# Substitutions in a nanobody designed against serine acetyltransferase

The target is serine acetyltransferase from Bacillota.

Target sequence: MKKGVTIYHHGSIIINGDARIGQNCTLHGMNCIGNNGKSFAAPIIGDNVDIGVGAKIIGAVRVGNNVKIGANAVVFKDVPSNCTVVGNPMRIIQH

Starting nanobody, numbered sequentially along the chain: QVQLQESGGGTVQPGGSLKLSCSAAPEFIRRLEKMGWFRQAPGQEREFVAGINLDSGNLYYADSVKGRFTISRDNAMNAVYLQMNSVKAEDTAVYYCAAMKKPTDRSERPEIDYWGQGTQVTVSS

The two are predicted to dock like this:
């Protein structure tokens, strides 16, 4: 089981310049927030979002406030506020 | 009602070139964040082609057109162009200009807000 971090040289975080990210968000590394090749719309992410290592947020999606995105989760649908998202394909766990 | 106006469609031979234009009133364009192109072939879903952020200049391309199509804008900031080079039969479609308004806050969904009427491009053998 992965315990230590896979040392990617810089813990790559790739964010499309048109993506919008709210306050107090945490990106744990190996993240991509960007376009899905299906539109020119980019993600919009609310406040207090915790983005687990390896998680990706792709396409014309709205992620609400106070969301936890699990490690390696792939977000490709809108996520309401106060939810946890896990897996690929993504599953939303409302609180 | 302000509309996006496409022009430049027509028939082109495989391997040839064609340039599409999308224009709108200056007041309308100032309220837009992005403009671009989608296309729809008969019996198919509308698919993304290319886009440009009007402020930053960020460019977006579908994989199927990278290296062949180029999106650009008029220096007067009233039009966006799609230069189609090395066209293929699969590029035959109605091409729609599309636009996304500037967001007023971060609560809005990212979506295409405006569509043109479409212009036909036919790649004939």
């Amino acid at each position: 089981m992965k315990k230590g971090v896979t040392i990617y040289h810089h813990g790559s975080i790739i964010i499309n310049g048109d993506a919008r990210i709210g306050q107090n968000c945490t990106l744990h590394g190996m993240n991509c927030i960007g376009n899905n090749g299906k539109s020119f719309a980019a993600p919009i992410i609310g406040d207090n979002v915790d983005i687990g290592v390896g998680a990706k947020i792709i396409g014309a999606v709205r992620v609400g406030n106070n969301v936890k995105i699990g490690a390696n989760a792939v977000v490709f649908k809108d996520v309401p506020s106060n939810c946890t998202v896990v897996g690929n394909p993504m599953r939303i766990i409302q609180h | 009602q302000v509309q996006l106006q496409e022009s430049g469609g027509g028939t082109v031979q495989p391997g040839g070139s064609l340039k599409l234009s999308c224009s709108a009133a200056p007041e309308f364009i100032r309220r837009l964040e992005k403009m671009g192109w989608f296309r729809q072939a008969p019996g198919q879903e509308r698919e993304f082609v290319a886009g440009i952020n009007l402020d930053s200049g960020n460019l977006y391309y579908a994989d199927s057109v990278k290296g062949r199509f180029t999106i650009s804008r008029d220096n007067a900031m009233n039009a966006v162009y799609l230069q189609m080079n090395s066209v293929k039969a699969e590029d035959t479609a109605v091409y729609y200009c599309a636009a996304m308004k500037k967001p007023t806050d971060r609560s809005e969904r990212p979506e295409i807000d405006y569509w043109g009427q479409g212009t036909q491009v036919t790649v004939s053998s």

All structures and binding outcomes here come from computation rather than experiment.

## 1. Mutant P103E

In the starting design, the first reference, P103 of CDR3 rests against target R20. P103E is inferior by the score and is dropped. The glutamate lies against target I44 instead, and binder P110 loses contact with target A42. A carboxylate is probably a poor partner for the nonpolar I44.

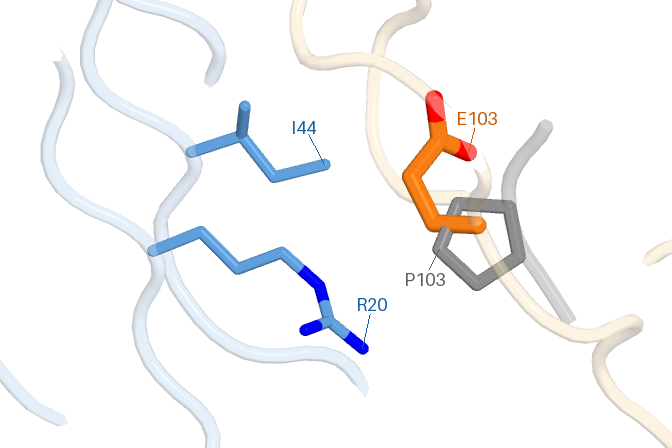
P103E with target R20 and I44, showing the old side chain in gray, the new in orange and target residues in blue. Dashes in these pictures mark polar contacts in a single prediction; only those that persist from model to model count as bonds in the text.

## 2. Mutant G36S

G36 in CDR1 only grazes target F40. Serine here is predicted to be strongly deleterious and is not kept. No reliable binding arrangement emerges, possibly because the target's aromatic ring needs the space that glycine leaves open.

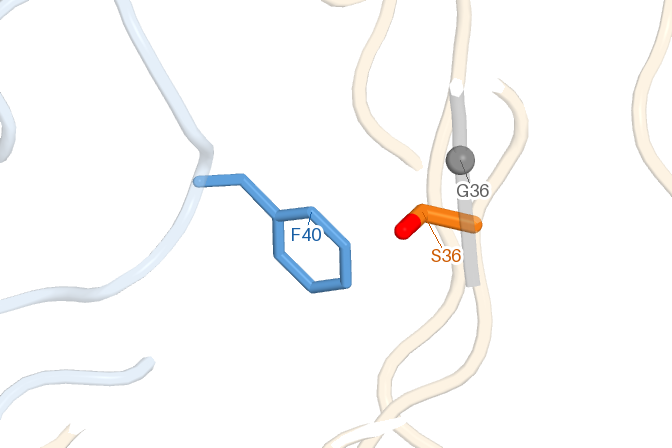
G36S with target F40.

## 3. Mutant A98M

A98M lengthens a CDR3 side chain that sits against target F40. The mutant is far inferior by the score, so alanine stays. The complex cannot be modelled with confidence, which suggests that methionine crowds a ring that a methyl group accommodates.

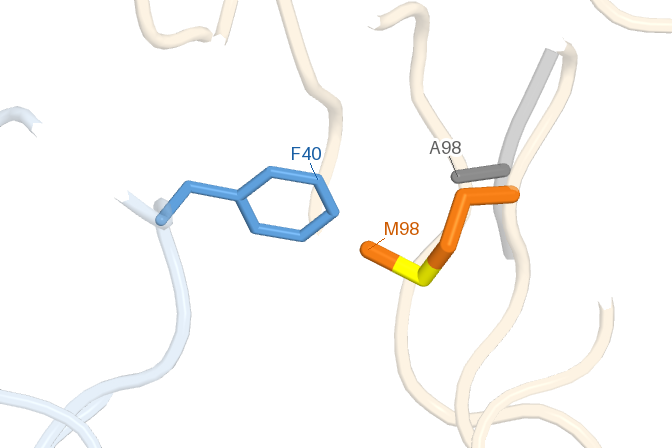
A98M with target F40.

## 4. Mutant M35L+I112Q

M35 in CDR1 brushes target F40, while I112 in CDR3 packs against it. The pair of substitutions is predicted to be highly deleterious, and neither is retained.

L35 remains a marginal contact, Q112 has no consistent partner, and the nanobody shifts on the target. Binder F38 and E45 reach target K38, but binder E33 loses its salt bridge to target R20 and approaches the like charge of target D18. Binder K34 also loses its hydrogen bond to the F40 backbone, and binder F48 leaves target G37. Putting a polar amide beside F40 may cause the shift, although M35L could contribute.

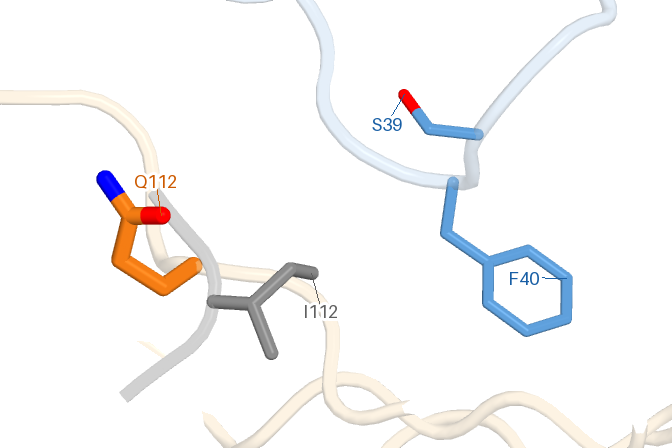
I112Q with target S39 and F40.

## 5. Mutant G51S+E108D

G51 in CDR2 has minimal contact with target F40, as does E108 in CDR3 with target I44 and R62. By the score, this mutant is inferior, and the reference stands.

S51 now presses on F40, while D108 stays peripheral. Binder F48 and Y60 lose contact with target G37 and N35, respectively, and binder N58 loses its hydrogen bond to target D18. Added bulk near F40 may displace these neighbors, but the two substitutions are not tested separately.

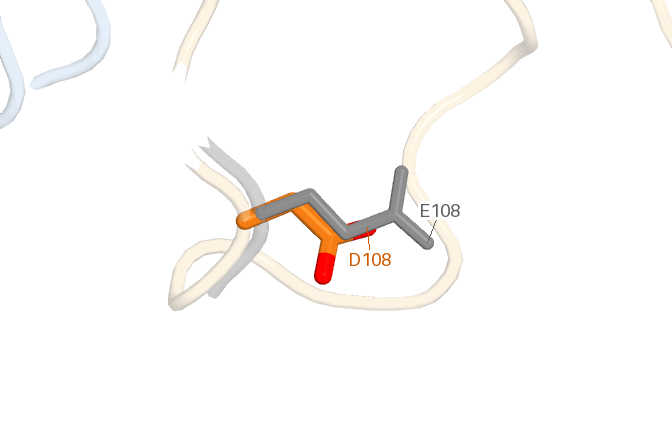
E108D, with no target residue near enough to be drawn.

## 6. Mutant E33L

E33 in CDR1 forms a salt bridge with target R20. Leucine is far inferior by the score and is rejected. The mutant yields no dependable model of the complex, plausibly because a hydrocarbon side chain offers nothing to the arginine's charge.

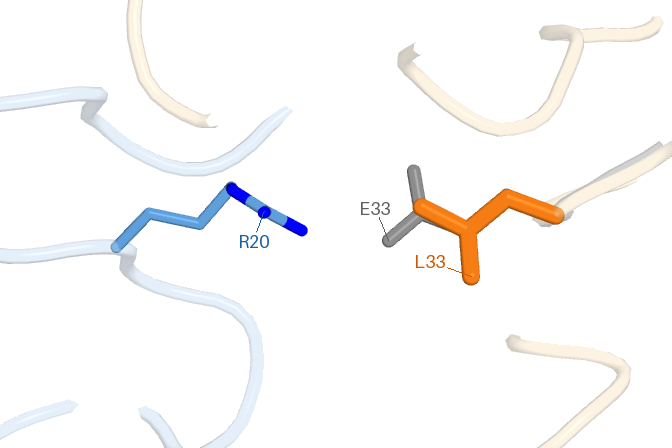
E33L with target R20.

## 7. Mutant P103I

P103I replaces the CDR3 proline that contacts target R20. The substitution is predicted to be beneficial, and this mutant becomes the reference.

I103 packs against target R20 and I44, and its backbone hydrogen-bonds to R20, although binder F38 loses contact with target S39. Glutamate also reaches I44, so reach alone seems insufficient. The likelier advantage is a nonpolar side chain that suits both I44 and the aliphatic stem of R20.

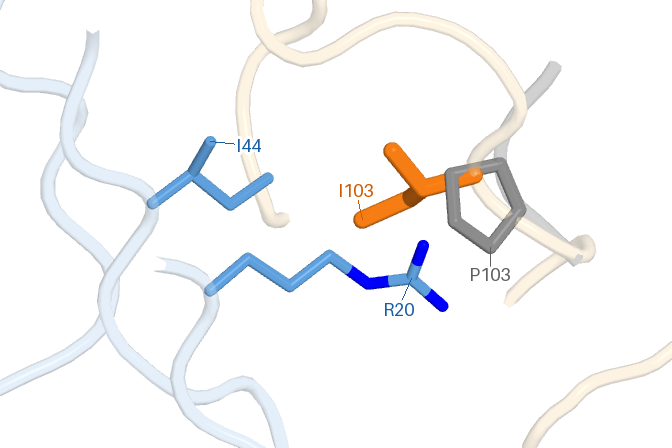
P103I with target R20 and I44.

## 8. Mutant R106L

R106 in CDR3 lies against target R20, G22 and I44 and makes a backbone hydrogen bond to target R62. It forms a salt bridge with target D47 but also sits near the positive charge of target K2. R106L is superior by the score and joins P103I in the reference.

Leucine keeps the backbone bond and nestles against K2, R20 and I44. Binder F38 regains target S39, while binder I103 no longer packs against R20. Nonpolar packing and relief of charge repulsion appear to outweigh the lost salt bridge.

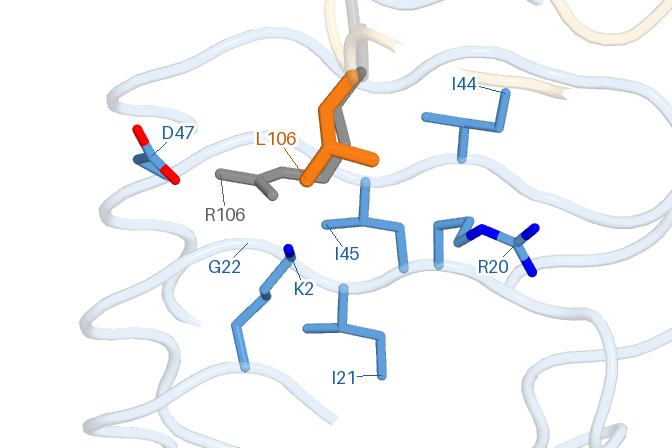
R106L with target residues including K2, R20, I44 and D47.

## 9. Mutant N58T+S107E

N58 in CDR2 hydrogen-bonds to target D18, and S107 in CDR3 just reaches target R62. Together the substitutions are predicted to be deleterious, leaving the reference unchanged.

E107 gains a salt bridge with R62 and a hydrogen bond to target N65, and the backbone of binder I103 bonds to target R20. T58, however, scarcely contacts D18. That loss may outweigh the gains, though a cost from S107E cannot be excluded.

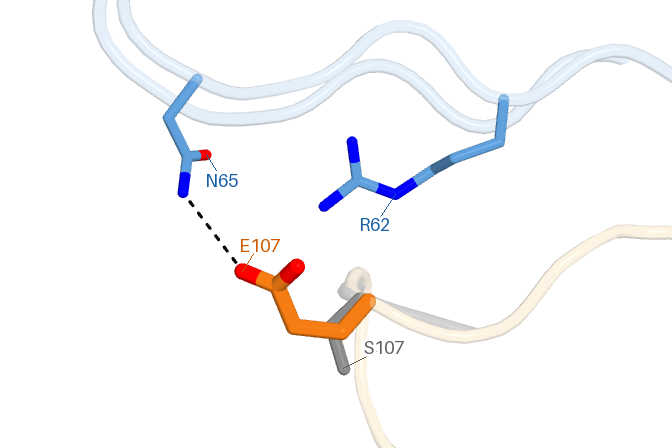
S107E with target R62 and N65.

## 10. Mutant A98F

A98F introduces an aromatic ring where the CDR3 alanine meets target F40. The predicted effect is strongly deleterious, and A98 is retained. As with methionine, the nanobody has no well-defined placement, consistent with room for only a small side chain.

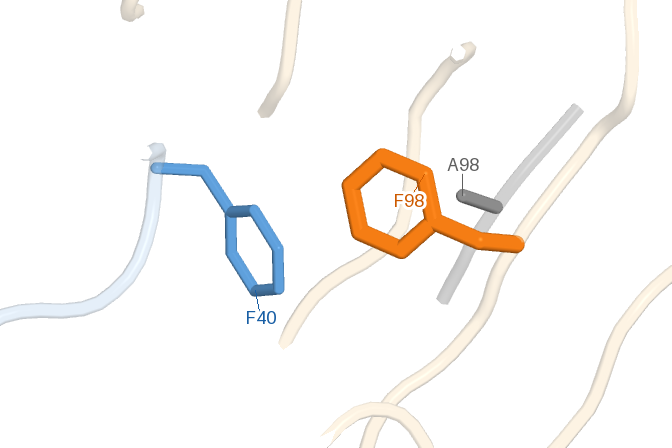
A98F with target F40.

## 11. Mutant G36S

The CDR1 glycine at the edge of target F40 is again changed to serine, now alongside I103 and L106. This mutant is far inferior by the score and is discarded. Once more no reliable complex is obtained, suggesting that the CDR3 changes do not relieve the tight fit here.

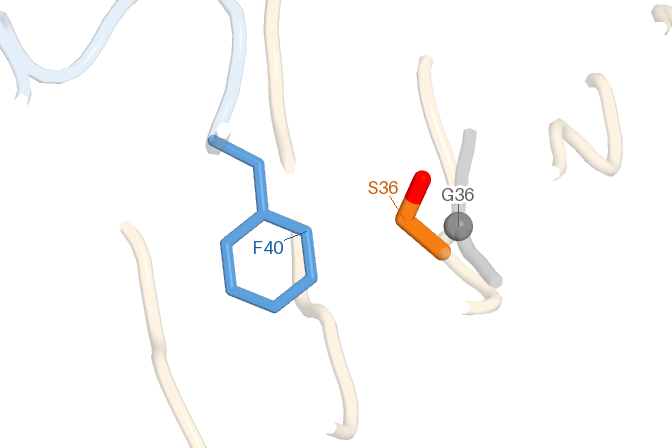
G36S beside target F40.

## 12. Mutant Y60L+L106I

Y60 in CDR2 hydrogen-bonds to target N16 and D18 and lies against target N35 and F40. L106 in CDR3 packs against target K2, R20 and I44. The double mutant is inferior by the score and is not carried forward.

L60 preserves the packing but neither hydrogen bond. I106 keeps I44 and the backbone bond to target R62 but loses K2 and R20. Elsewhere, binder I103 gains a backbone bond to R20, and binder F48 loses target G37. Either the missing hydroxyl or the altered branching at 106 could be responsible.

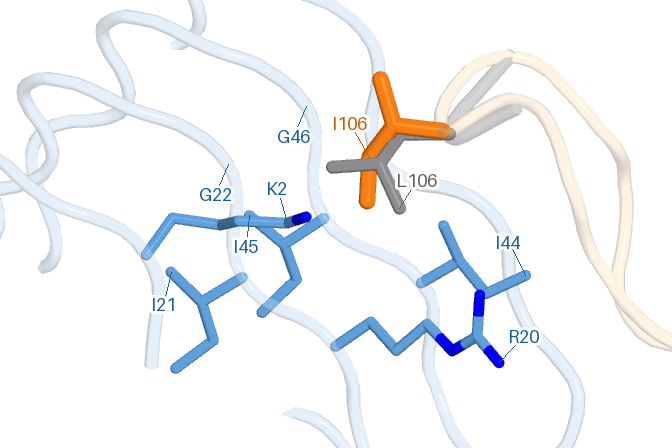
L106I with target residues including K2, R20 and I44.

## 13. Mutant E33Q+A99L

E33 in CDR1 pairs with target R20, and A99 in CDR3 lightly touches target F40. The combination is predicted to be deleterious, so the reference holds.

Neither new residue maintains a target contact, although binder M100 gains F40 and the backbone of binder I103 bonds to R20. Taken with E33L, this suggests that the negative charge at 33 matters, but the share due to A99L is unknown.

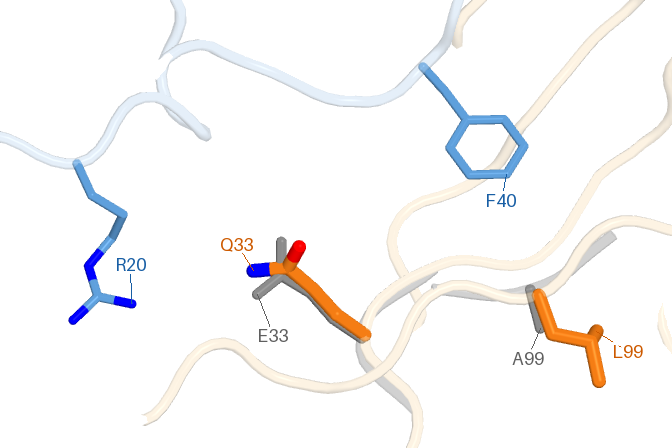
E33Q+A99L with target R20 and F40.

## 14. Mutant Y60N

Y60N shortens the CDR2 residue that spans target N16, D18, N35 and F40. It is inferior by the score, and tyrosine stays. Asparagine retains only N35, through a hydrogen bond. Like leucine, it probably cannot replace a ring that supplies packing while holding a hydroxyl within reach of N16 and D18.

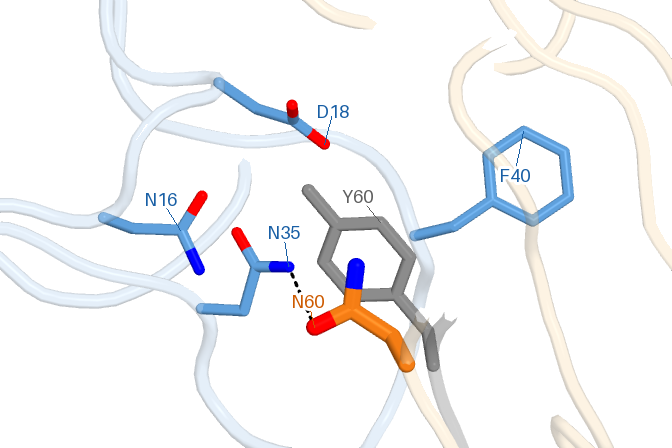
Y60N with target N16, D18, N35 and F40.

## 15. Mutant N58R+M100Q

N58 in CDR2 shares a hydrogen bond with target D18, and M100 in CDR3 rests on target A41. This pair is predicted to be beneficial, and both substitutions enter the reference.

R58 forms a salt bridge with D18 and lies against target G17, while Q100 preserves the A41 contact. Binder E33 now sits near the like charge of D18. The new charge pair is a plausible source of the gain, but no mutant separates it from M100Q.

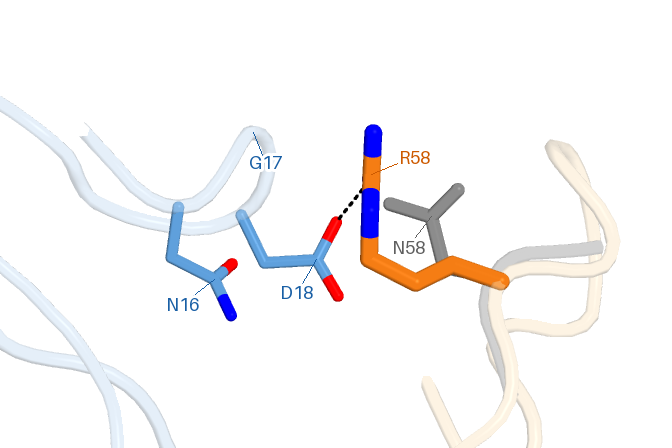
N58R with target N16, G17 and D18.

## 16. Mutant D55E

D55 in CDR2 has no persistent contact with the target. D55E is predicted to be neutral and is not adopted. Glutamate likewise finds no partner, so the extra methylene presumably matters little.

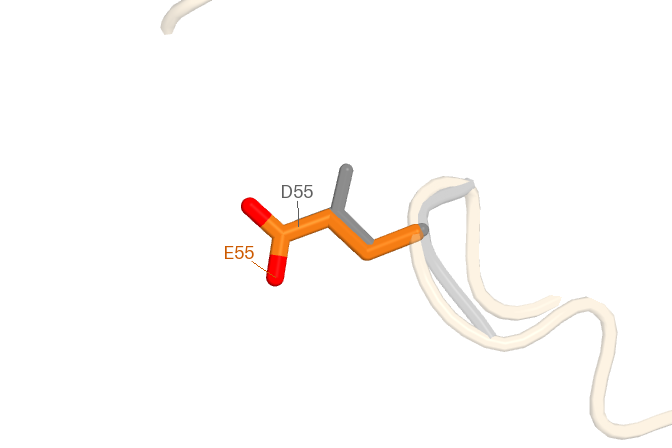
D55E, with no target residue close enough to appear.

## 17. Mutant Q100W

Q100 in CDR3 sits against target A41. Tryptophan is far inferior by the score, and glutamine remains. No trustworthy binding geometry results, perhaps because the rigid indole cannot fit where flexible methionine and glutamine do.

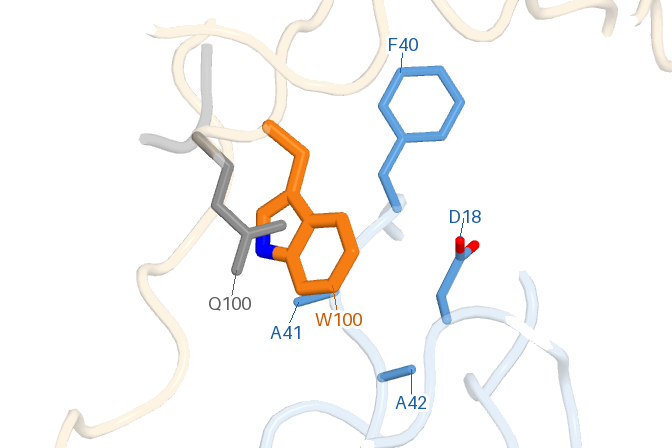
Q100W with target D18, F40, A41 and A42.

## Final design and target preferences

The best design, P103I+R106L+N58R+M100Q, is far superior to the start by the score and has a confidently predicted interface.

Final sequence: QVQLQESGGGTVQPGGSLKLSCSAAPEFIRRLEKMGWFRQAPGQEREFVAGINLDSGRLYYADSVKGRFTISRDNAMNAVYLQMNSVKAEDTAVYYCAAQKKITDLSERPEIDYWGQGTQVTVSS

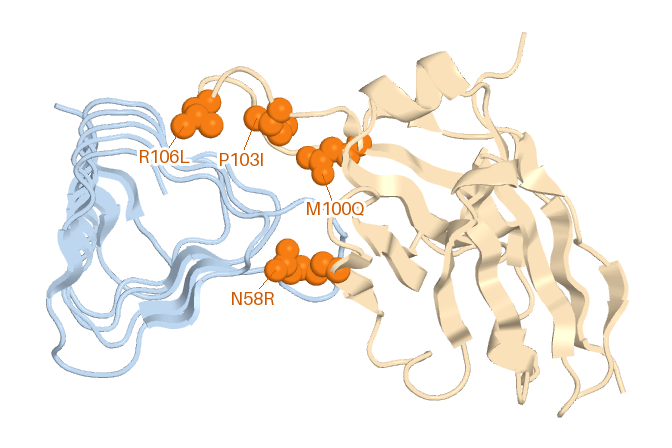
The final complex, with the target pale blue, the binder pale orange and side chains that differ from the start as orange spheres.

The predictions favor a close enclosure of target F40 by binder K34, F38, F48, Y60, A98 and I112. Enlarging binder G36 or A98 is strongly disfavored, as is tryptophan at 100 beside target A41. Keeping 112 nonpolar and 51 small also appears preferable, on the evidence of double mutants only.

Around target D18, the favored design supplies positive charge from binder K34 and R58 and hydrogen bonds from binder N53 and Y60. Tyrosine is the best residue tried at 60, and glutamate the best at 33, opposite target R20.

Near target I44, the predictions favor nonpolar side chains, with binder I103 and L106 joining P110, while binder R109 pairs with target D78. The charged residues seen at 103 and 106 fare worse, even when one of them forms a salt bridge.